The target is a response regulatory domain-containing protein from Pseudoalteromonadaceae. The site is a largely hydrophobic surface with charged edges, formed by two helices in its C-terminal part and the loop and strand between them.

Target sequence: MSHTIVIVDDDEAILRALNRLLKADFILILFTNPLEAIKYAKENEIDLVISDLLMPNIDGLNLLEQFKQIQPDCSRMLLTGYADLETSKSAIKQNIAHLITSKPWDNFELVMLIRLLIENSCLRKKML

Starting design, an 86-residue minibinder: GKALIDYIRALIKYMKAQIKEYIRLAKEYTKQIDKKIAAGKNVKAYKDKKELLVLYLTLLKGQVEAILAQLQRQLAREEAAYRANN

The predicted pose of the binder on its target:
Amino acid sequence: MSHTIVIVDDDEAILRALNRLLKADFILILFTNPLEAIKYAKENEIDLVISDLLMPNIDGLNLLEQFKQIQPDCSRMLLTGYADLETSKSAIKQNIAHLITSKPWDNFELVMLIRLLIENSCLRKKML
Amino acid sequence: GKALIDYIRALIKYMKAQIKEYIRLAKEYTKQIDKKIAAGKNVKAYKDKKELLVLYLTLLKGQVEAILAQLQRQLAREEAAYRANN
């Protein structure tokens, strides 16, 4: 069963790297523009959104908060080179992000975290 | 109906298996982080990752336990209704 991951990062090299890592196992919808990702989420069901923190116009925390409102059962992760520990803990405690991890990443670790997050969203959706 | 009862039972079994798999993966990931910390490179970054993982897993455990309890209550209601009609 293929699950849908939305990935938002204004750096196309990051999107290409993640596509190579994940495309065999998941349906990937890639955006450099967070506003287009929000429009997509209003029309299409998503299991996981992965966002960079620092982006023009809408930062990653704001983007994840909007995804929470649009699709509350979707899992939400930041993949960023910029977040201090206290900011990260706050986002998790407020249920804006479920996990935050860093760039650069270890492929095995990232895939393991993605699997955990997708399974959790699938369980929430099956509770209907 | 009986079909709904069977579905809820299967879902509970699936969730329990997934909780067990979550725990196994979390332990494996924690071991990898601990190896990195012991090696002495980027220690603060790996300690931060471990703290965030522990926070996430703590919140997830509570959420999953609540959902499982909700399913178990639903199953009990459906089983009682089925017996009352059969």

All structures and binding effects described here are computed, and none has been measured.

The binder lays two helices across the site. Helix 1 follows the target's last helix from Glu109 to Lys126. Helix 2 starts against target Leu85, Lys89 and Ile92, crosses His98 and Leu99, and reaches Met127. Each round compares a variant with the reference, meaning the best design so far, and mutations carry forward only when their variant becomes the reference.

## Round 1: position 51

The p.Glu51Val change seems to do nothing to predicted binding. Binder Glu51, on helix 2, forms a salt bridge with target Lys89, whereas valine rests against target Leu85. Either the new hydrophobic contact offsets the lost charge pair, or neither matters much. The starting design remains the reference.

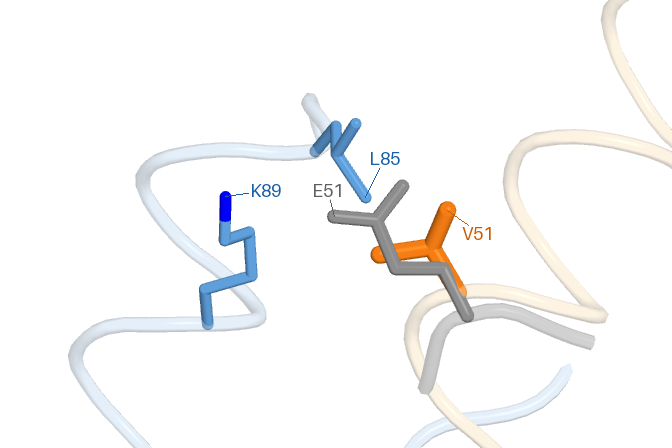
The p.Glu51Val mutation, with the old side chain in gray, the new one in orange, and target Leu85 and Lys89 in blue. Dashes in these pictures mark polar contacts in a single prediction; the discussion ignores those that don't recur across predictions.

## Round 2: positions 48 and 53

With p.Asp48Pro/p.Leu53Ser, the modelled association with the target seems to deteriorate. In the reference, binder Asp48 lies against target Leu85, and binder Leu53 grazes target Leu99 and Leu113. The variant cannot be placed reliably, so its contacts are unknown. Proline can disrupt a helix and serine removes hydrophobic bulk, which makes either a plausible cause.

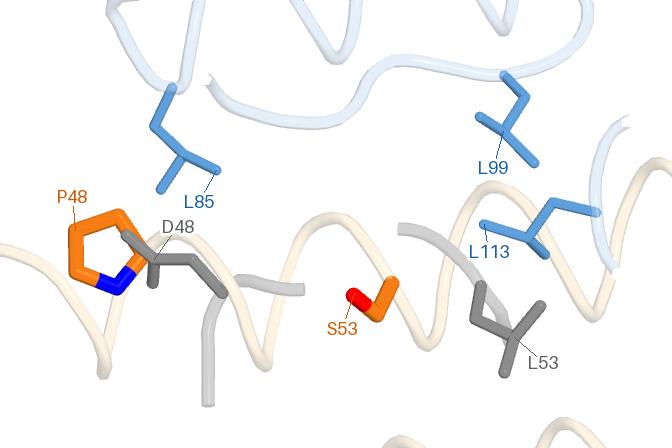
The p.Asp48Pro/p.Leu53Ser pair with target Leu85, Leu99 and Leu113.

## Round 3: positions 52 and 67

Given p.Leu52Glu/p.Ile67Lys, predicted binding drops. Binder Leu52 nestles among target Leu85, Ser88, Lys89 and Ile92, while Ile67, farther along helix 2, meets target Met127. No trustworthy binding mode emerges for the variant. Putting charges at hydrophobic contacts probably costs too much in desolvation, though the two effects cannot be separated.

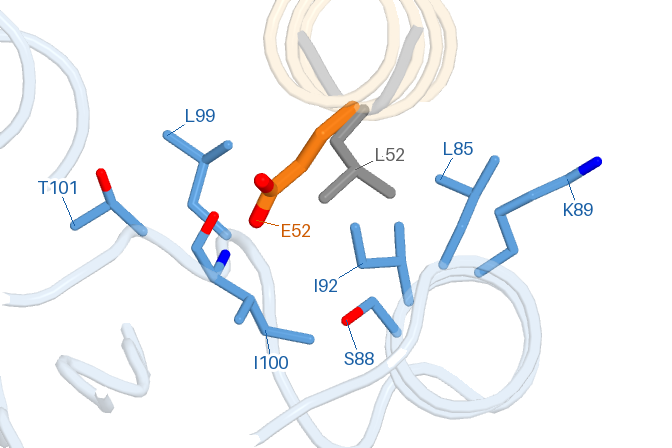
The p.Leu52Glu mutation, overlaid on the reference pose, among target Leu85, Ser88, Lys89 and Ile92.

## Round 4: positions 29 and 59

In terms of computed binding, p.Tyr29Lys/p.Leu59Val presumably makes the binder inferior to the reference. Tyr29 on binder helix 1 covers target Glu109, Met112 and Leu113, and Leu59 on helix 2 touches target Ile92. Where the variant sits is uncertain. Lysine lacks the ring's broad face and valine is shorter and less helix-friendly than leucine, so both helices may lose grip.

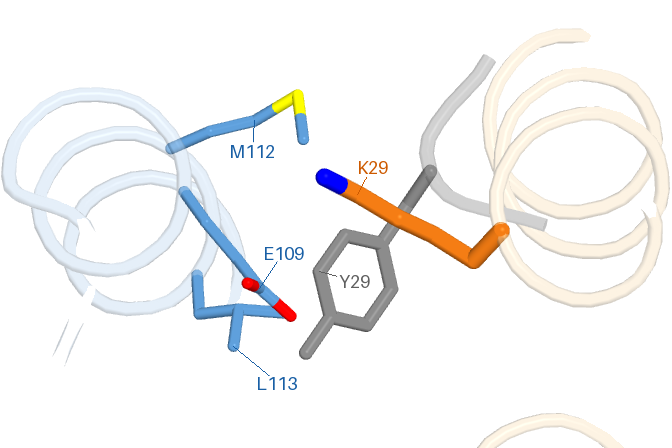
The p.Tyr29Lys mutation beside target Glu109, Met112 and Leu113.

## Round 5: positions 48 and 63

Here p.Asp48Ile/p.Gln63Tyr keeps predicted binding steady. Binder Ile48 only brushes target Leu85, which the aspartate contacts more fully. Binder Gln63 hardly reaches target Asn120 and Arg124, while tyrosine settles against Arg124. Binder Glu51 and Leu52 also pick up target Leu85 and Ile100, respectively, but the added contacts bring no clear benefit, and neither mutation is kept.

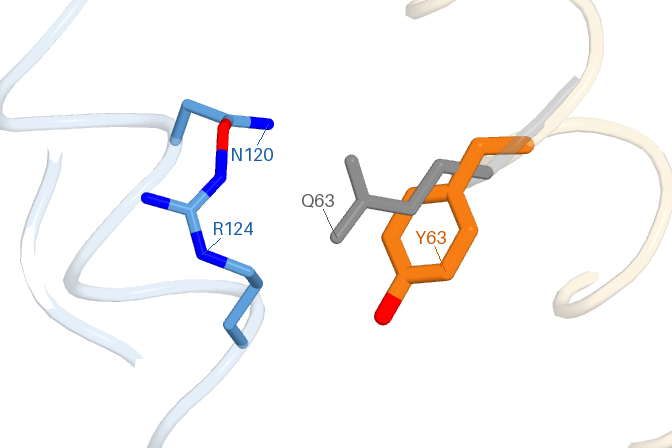
The p.Gln63Tyr mutation near target Asn120 and Arg124.

## Round 6: positions 11 and 48

The p.Leu11Gly/p.Asp48Ser change seems to make no difference in the prediction. Leu11 on binder helix 1 leans on target Lys126, and glycine has no lasting contact. Binder Ser48 retains only a light touch on target Leu85. Both positions lie toward the ends of the interface and appear to bear little load.

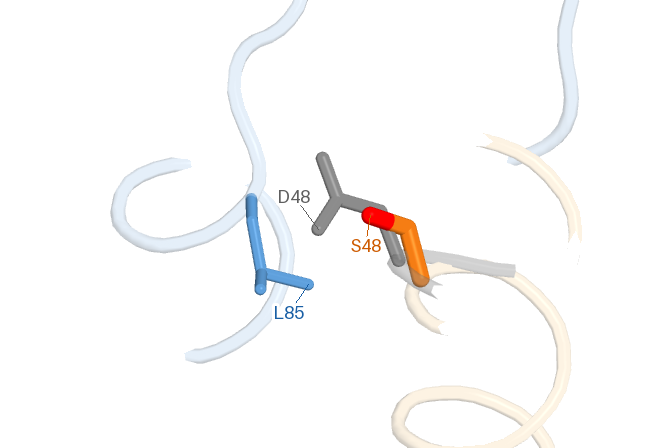
The p.Asp48Ser mutation next to target Leu85.

## Round 7: positions 52 and 67

With p.Leu52Trp/p.Ile67Phe, the computed association seems to weaken. Binder Leu52 fits against the target helix from Leu85 to Ile92, and binder Ile67 against target Met127, but the aromatic variant finds no dependable placement. Together with round 3, this suggests that at least one of these positions needs a particular shape as well as hydrophobicity.

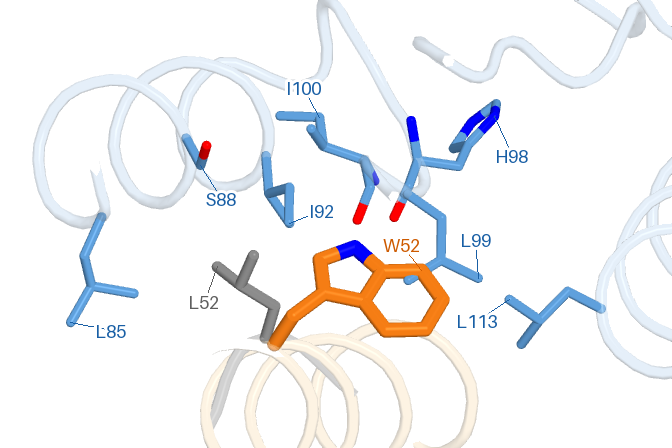
The p.Leu52Trp mutation, overlaid on the reference pose, with target Leu85, Ser88, Ile92 and Leu99.

## Round 8: position 63

Modelled binding, given p.Gln63His, stays level. Histidine gives up the glutamine's faint contacts with target Asn120 and Arg124, and binder Leu71 comes away from target Met127. Neither loss registers, so these contacts are probably dispensable.

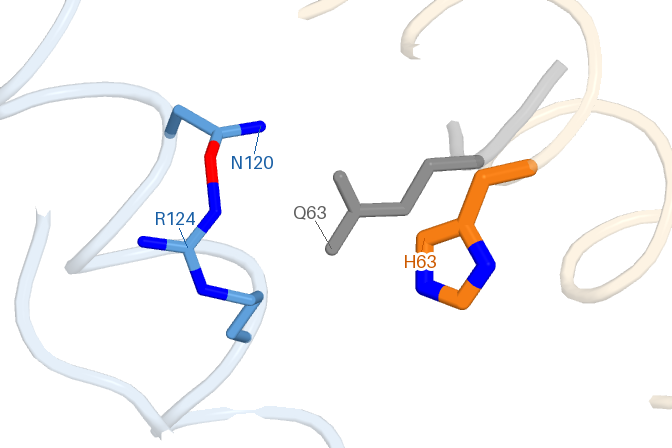
The p.Gln63His mutation with target Asn120 and Arg124.

## Round 9: position 63

For predicted binding, p.Gln63Tyr alone presumably leaves the binder on par with the reference. As in round 5, the ring lies against target Arg124, which glutamine only skims. Aromatic rings often pair well with arginine, but this contact brings no evident gain. The reference is still the starting design.

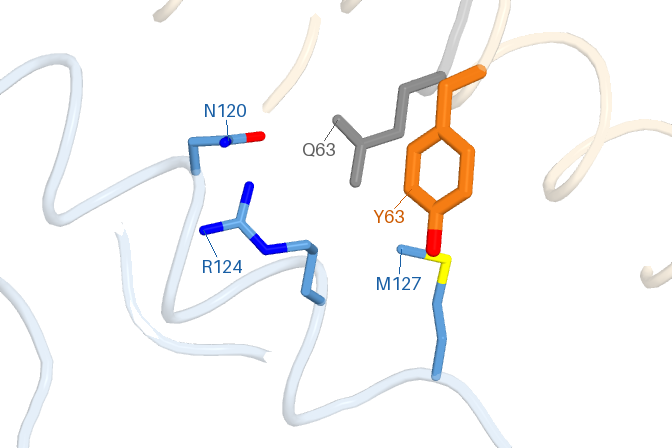
The p.Gln63Tyr mutation with target Asn120, Arg124 and Met127.

## Round 10: position 56

Here p.Tyr56Ala raises predicted binding by a large margin. Tyr56, in the middle of binder helix 2, presses on target His98, Leu99 and Leu117, whereas alanine sits against Ile92 and Leu99. Other contacts shift too. Binder Tyr22 gains a hydrogen bond to target Asn120, and binder Glu51 packs against target Lys89. Binder Leu60 trades target Asn120 for His98, and binder Leu52 loses target Ile92.

A likely explanation is that tyrosine is too bulky for this spot, and a methyl group lets the helices seat better. A residue can touch plenty of target surface and still be in the way. This variant becomes the reference.

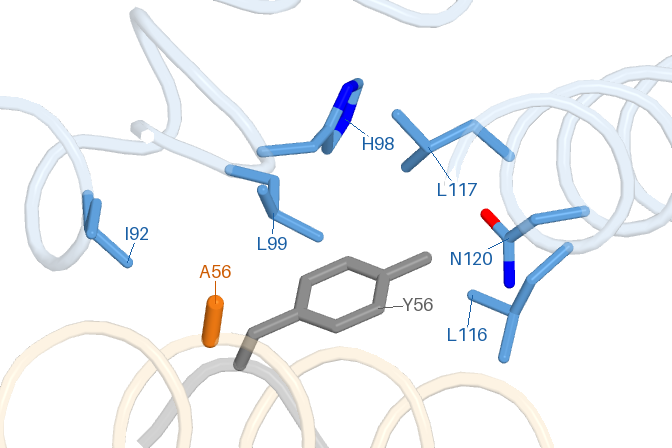
The p.Tyr56Ala mutation among target Ile92, His98, Leu99 and Leu117.

## Round 11: positions 53 and 59

The p.Leu53Phe/p.Leu59Trp change seems to hurt modelled binding. Binder Phe53 makes fuller contact with target Leu113 than leucine does, and position 59 moves from target Ile92 to Asn95 and His98. Elsewhere, binder Gln18, Leu52 and Leu60 gain contacts, while binder Leu25 loses target Leu116. The contacts alone do not explain the decline, although two larger rings may crowd the interface. Both mutations are dropped.

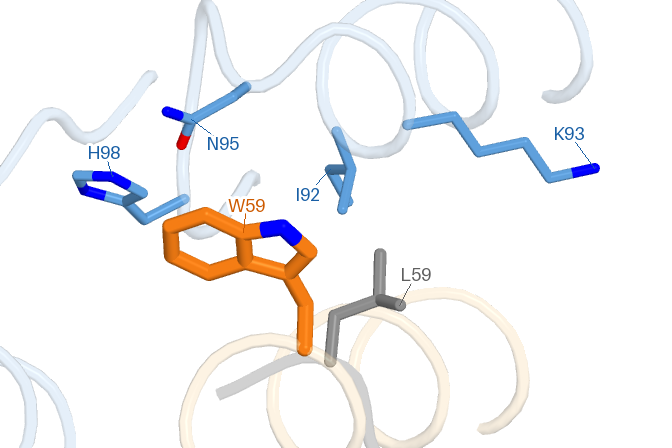
The p.Leu59Trp mutation with target Ile92, Lys93, Asn95 and His98.

## Round 12: position 60

With p.Leu60Gly, the predicted association seems to hold. Binder Leu60 touches target His98, and glycine makes no stable contact, while binder Tyr22 adds packing against target Asn120. The leucine appears nonessential, but removing it offers no advantage, so it stays.

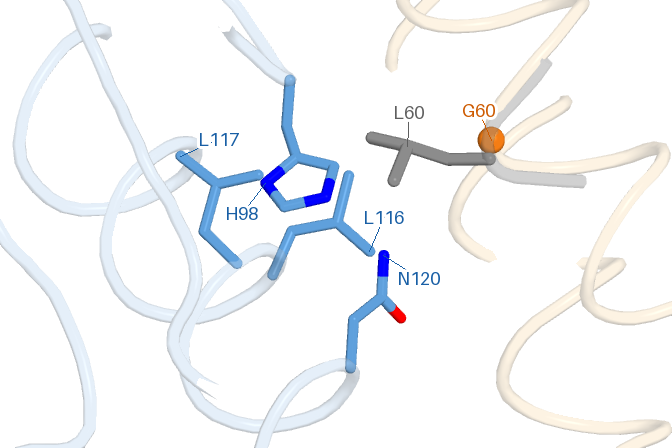
The p.Leu60Gly mutation near target His98, Leu116, Leu117 and Asn120.

## Round 13: position 59

Given p.Leu59Phe, computed binding stays level. Phenylalanine keeps the leucine's contact with target Ile92 and extends to Lys93. Binder Gln18 and Leu60 gain target Leu123 and Leu117, respectively, while binder Ala56 loses target Ile92. There is apparently room for a ring at position 59 but no reward for it, and the reference is unchanged.

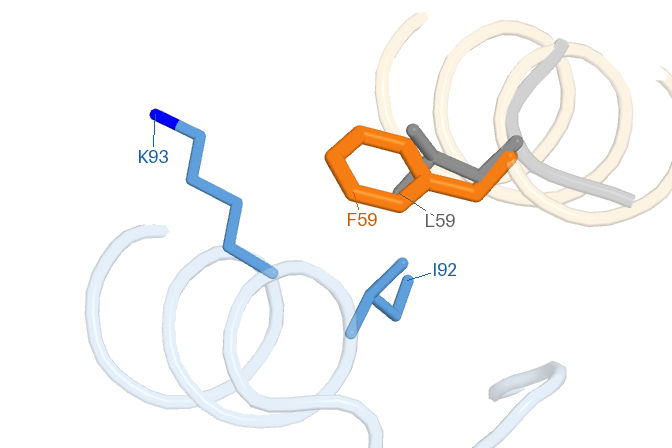
The p.Leu59Phe mutation beside target Ile92 and Lys93.

## Round 14: positions 57 and 59

In terms of predicted binding, p.Leu57Gly/p.Leu59His presumably makes the binder far inferior to the reference. Binder Leu57 has only a glancing contact with target Leu116, which glycine loses. Binder His59 just skims target Ile92 and Asn95, where leucine rests on Ile92. On helix 1, Tyr14 loses target Leu123 and Tyr22 loses its hydrogen bond to target Asn120.

Those distant losses suggest that a mid-helix glycine may loosen the binder's own structure, though poorer packing by histidine could also contribute. Neither is kept.

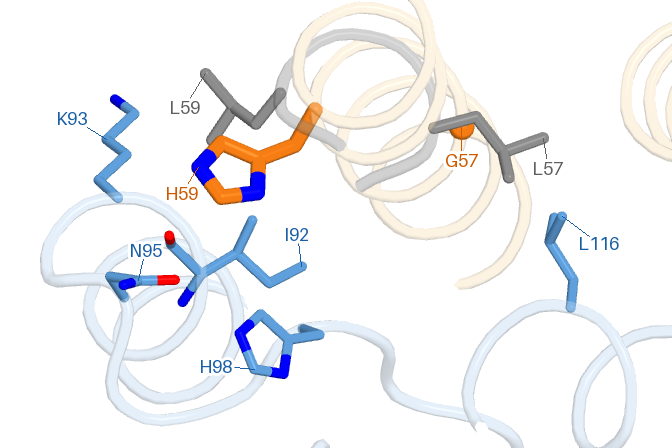
The p.Leu57Gly/p.Leu59His pair with target Ile92, Asn95 and Leu116.

## Round 15: positions 29 and 59

Here p.Tyr29Phe/p.Leu59Gln raises modelled binding. In the reference, binder Tyr29 hydrogen-bonds to the backbone of target Glu109. Phenylalanine gives up that bond but still covers Glu109 and Leu113. Binder Gln59 keeps the packing on target Ile92 and adds a hydrogen bond to its backbone, while binder Leu71 slips off target Met127.

Glutamine may suit this spot because its methylenes can pack while its amide reaches the backbone near the end of a target helix. Neither mutation is tested alone, so the credit belongs to the pair, and both enter the reference.

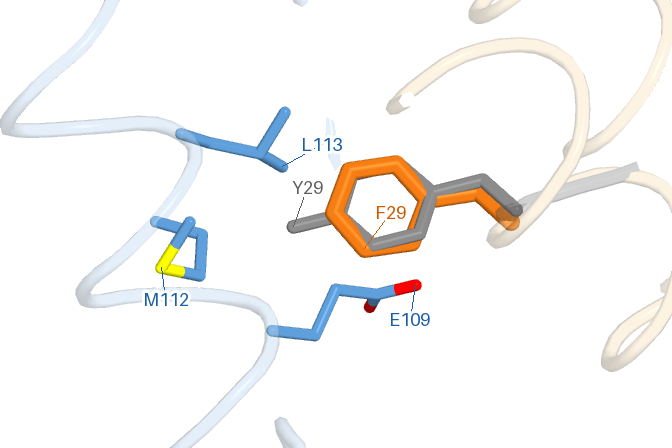
The p.Tyr29Phe mutation against target Glu109, Met112 and Leu113.

## Round 16: positions 14 and 22

The p.Tyr14Glu/p.Tyr22Ile change seems to help predicted binding. On binder helix 1, position 14 exchanges a hydrogen bond to target Glu119 for a salt bridge with Lys126, still touching Leu123. Binder Ile22 keeps the contact with target Leu116 but cannot hydrogen-bond to Asn120, a role that binder Gln18 takes over. Binder Leu11 gains target Lys126, while binder Leu57, Leu60 and Val64 each shed some packing.

The gain could come from the charge pair, from a smaller residue letting Gln18 approach, or from both. The two mutations join the reference together.

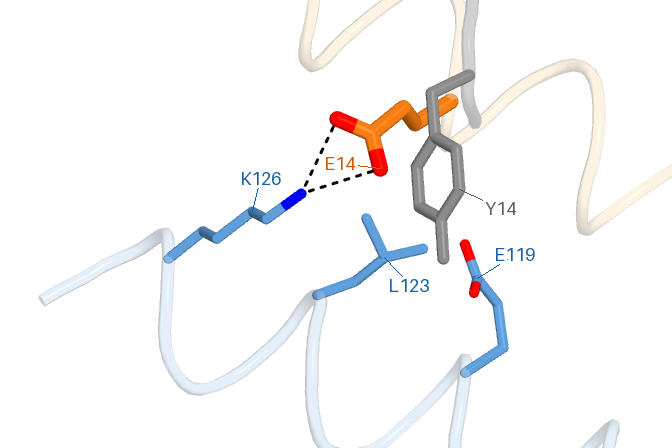
The p.Tyr14Glu mutation with target Glu119, Leu123 and Lys126.

## Round 17: positions 29 and 51

With p.Phe29Leu/p.Glu51Leu, the computed association seems to hold. Binder Phe29 now spans target Phe108, Glu109, Met112 and Leu113, of which leucine retains Glu109 and Leu113. Binder Leu51 lies along target Lys89 without the glutamate's salt bridge, and binder Leu57 gains target Leu99. As in round 1, that salt bridge looks optional. The reference stands.

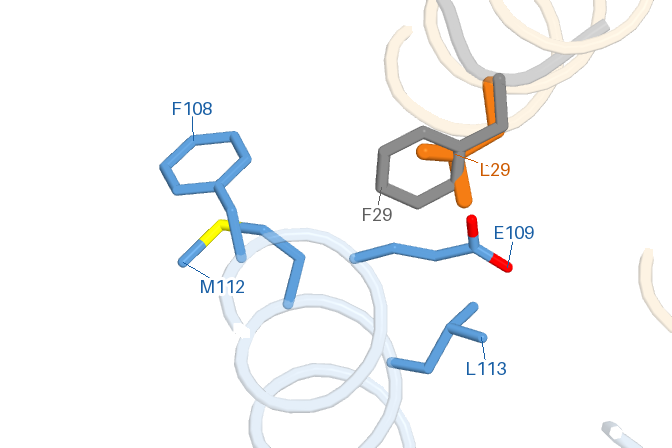
The p.Phe29Leu mutation among target Phe108, Glu109, Met112 and Leu113.

## Round 18: position 56

Predicted binding, given p.Ala56Gly, stays level. Binder Ala56 rests on target Ile92 and Leu99, while glycine only grazes those two and His98, and binder Leu57 picks up target Leu99. This supports the idea that the gain in round 10 comes mainly from removing bulk, with the methyl group adding little. Alanine is retained.

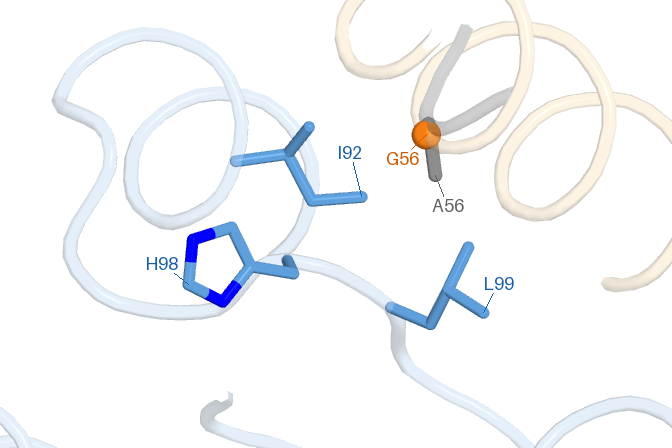
The p.Ala56Gly mutation near target Ile92, His98 and Leu99.

## The best design and what the target wants

The best design overall is the reference from round 16, p.Tyr14Glu/p.Tyr22Ile/p.Tyr29Phe/p.Tyr56Ala/p.Leu59Gln. It is predicted to bind far better than the starting design, and its interface is modelled with confidence.

Final sequence: GKALIDYIRALIKEMKAQIKEIIRLAKEFTKQIDKKIAAGKNVKAYKDKKELLVLALTQLKGQVEAILAQLQRQLAREEAAYRANN

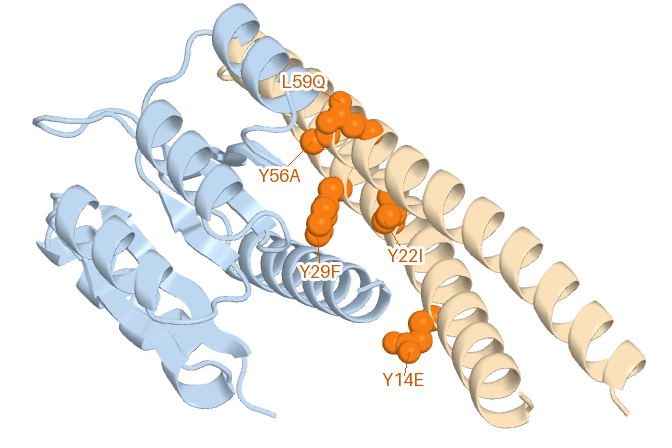
The whole final complex, with the target in pale blue, the binder in pale orange, and side chains that differ from the start as orange spheres.

Above all, the predictions favor a small residue at binder position 56, facing target Ile92 and Leu99, where alanine and glycine both serve. Around it, the favored helix 2 uses aliphatic side chains: Leu52 and Leu55 against the target helix from Leu85 to Lys93, Leu53 on target Leu113, and Ile67 on target Met127. Position 59 does best in designs where it stays packed on target Ile92, and glutamine, which also bonds to that backbone, is favored in combination with Phe29.

On helix 1, the predictions favor a hydrophobic residue at position 29, phenylalanine or leucine, over target Glu109 and Leu113. They also favor Glu14 and Ile22 as a pair, meeting target Lys126 and Leu116, with binder Gln18 between them bonding to target Asn120. Binder positions 11, 51, 60 and 63 tolerate the substitutions tried, and position 48 accepts serine or isoleucine.

The clearest thing to avoid is a bulky ring like tyrosine at position 56. The other warnings come from paired mutations and are harder to assign: charges or aromatics at 52 and 67, large rings at 53 and 59 together, lysine at 29 with valine at 59, proline at 48 with serine at 53, and especially glycine at 57 with histidine at 59. Overall, the predictions favor two intact helices that fit the surface closely, and extra contacts alone earn little.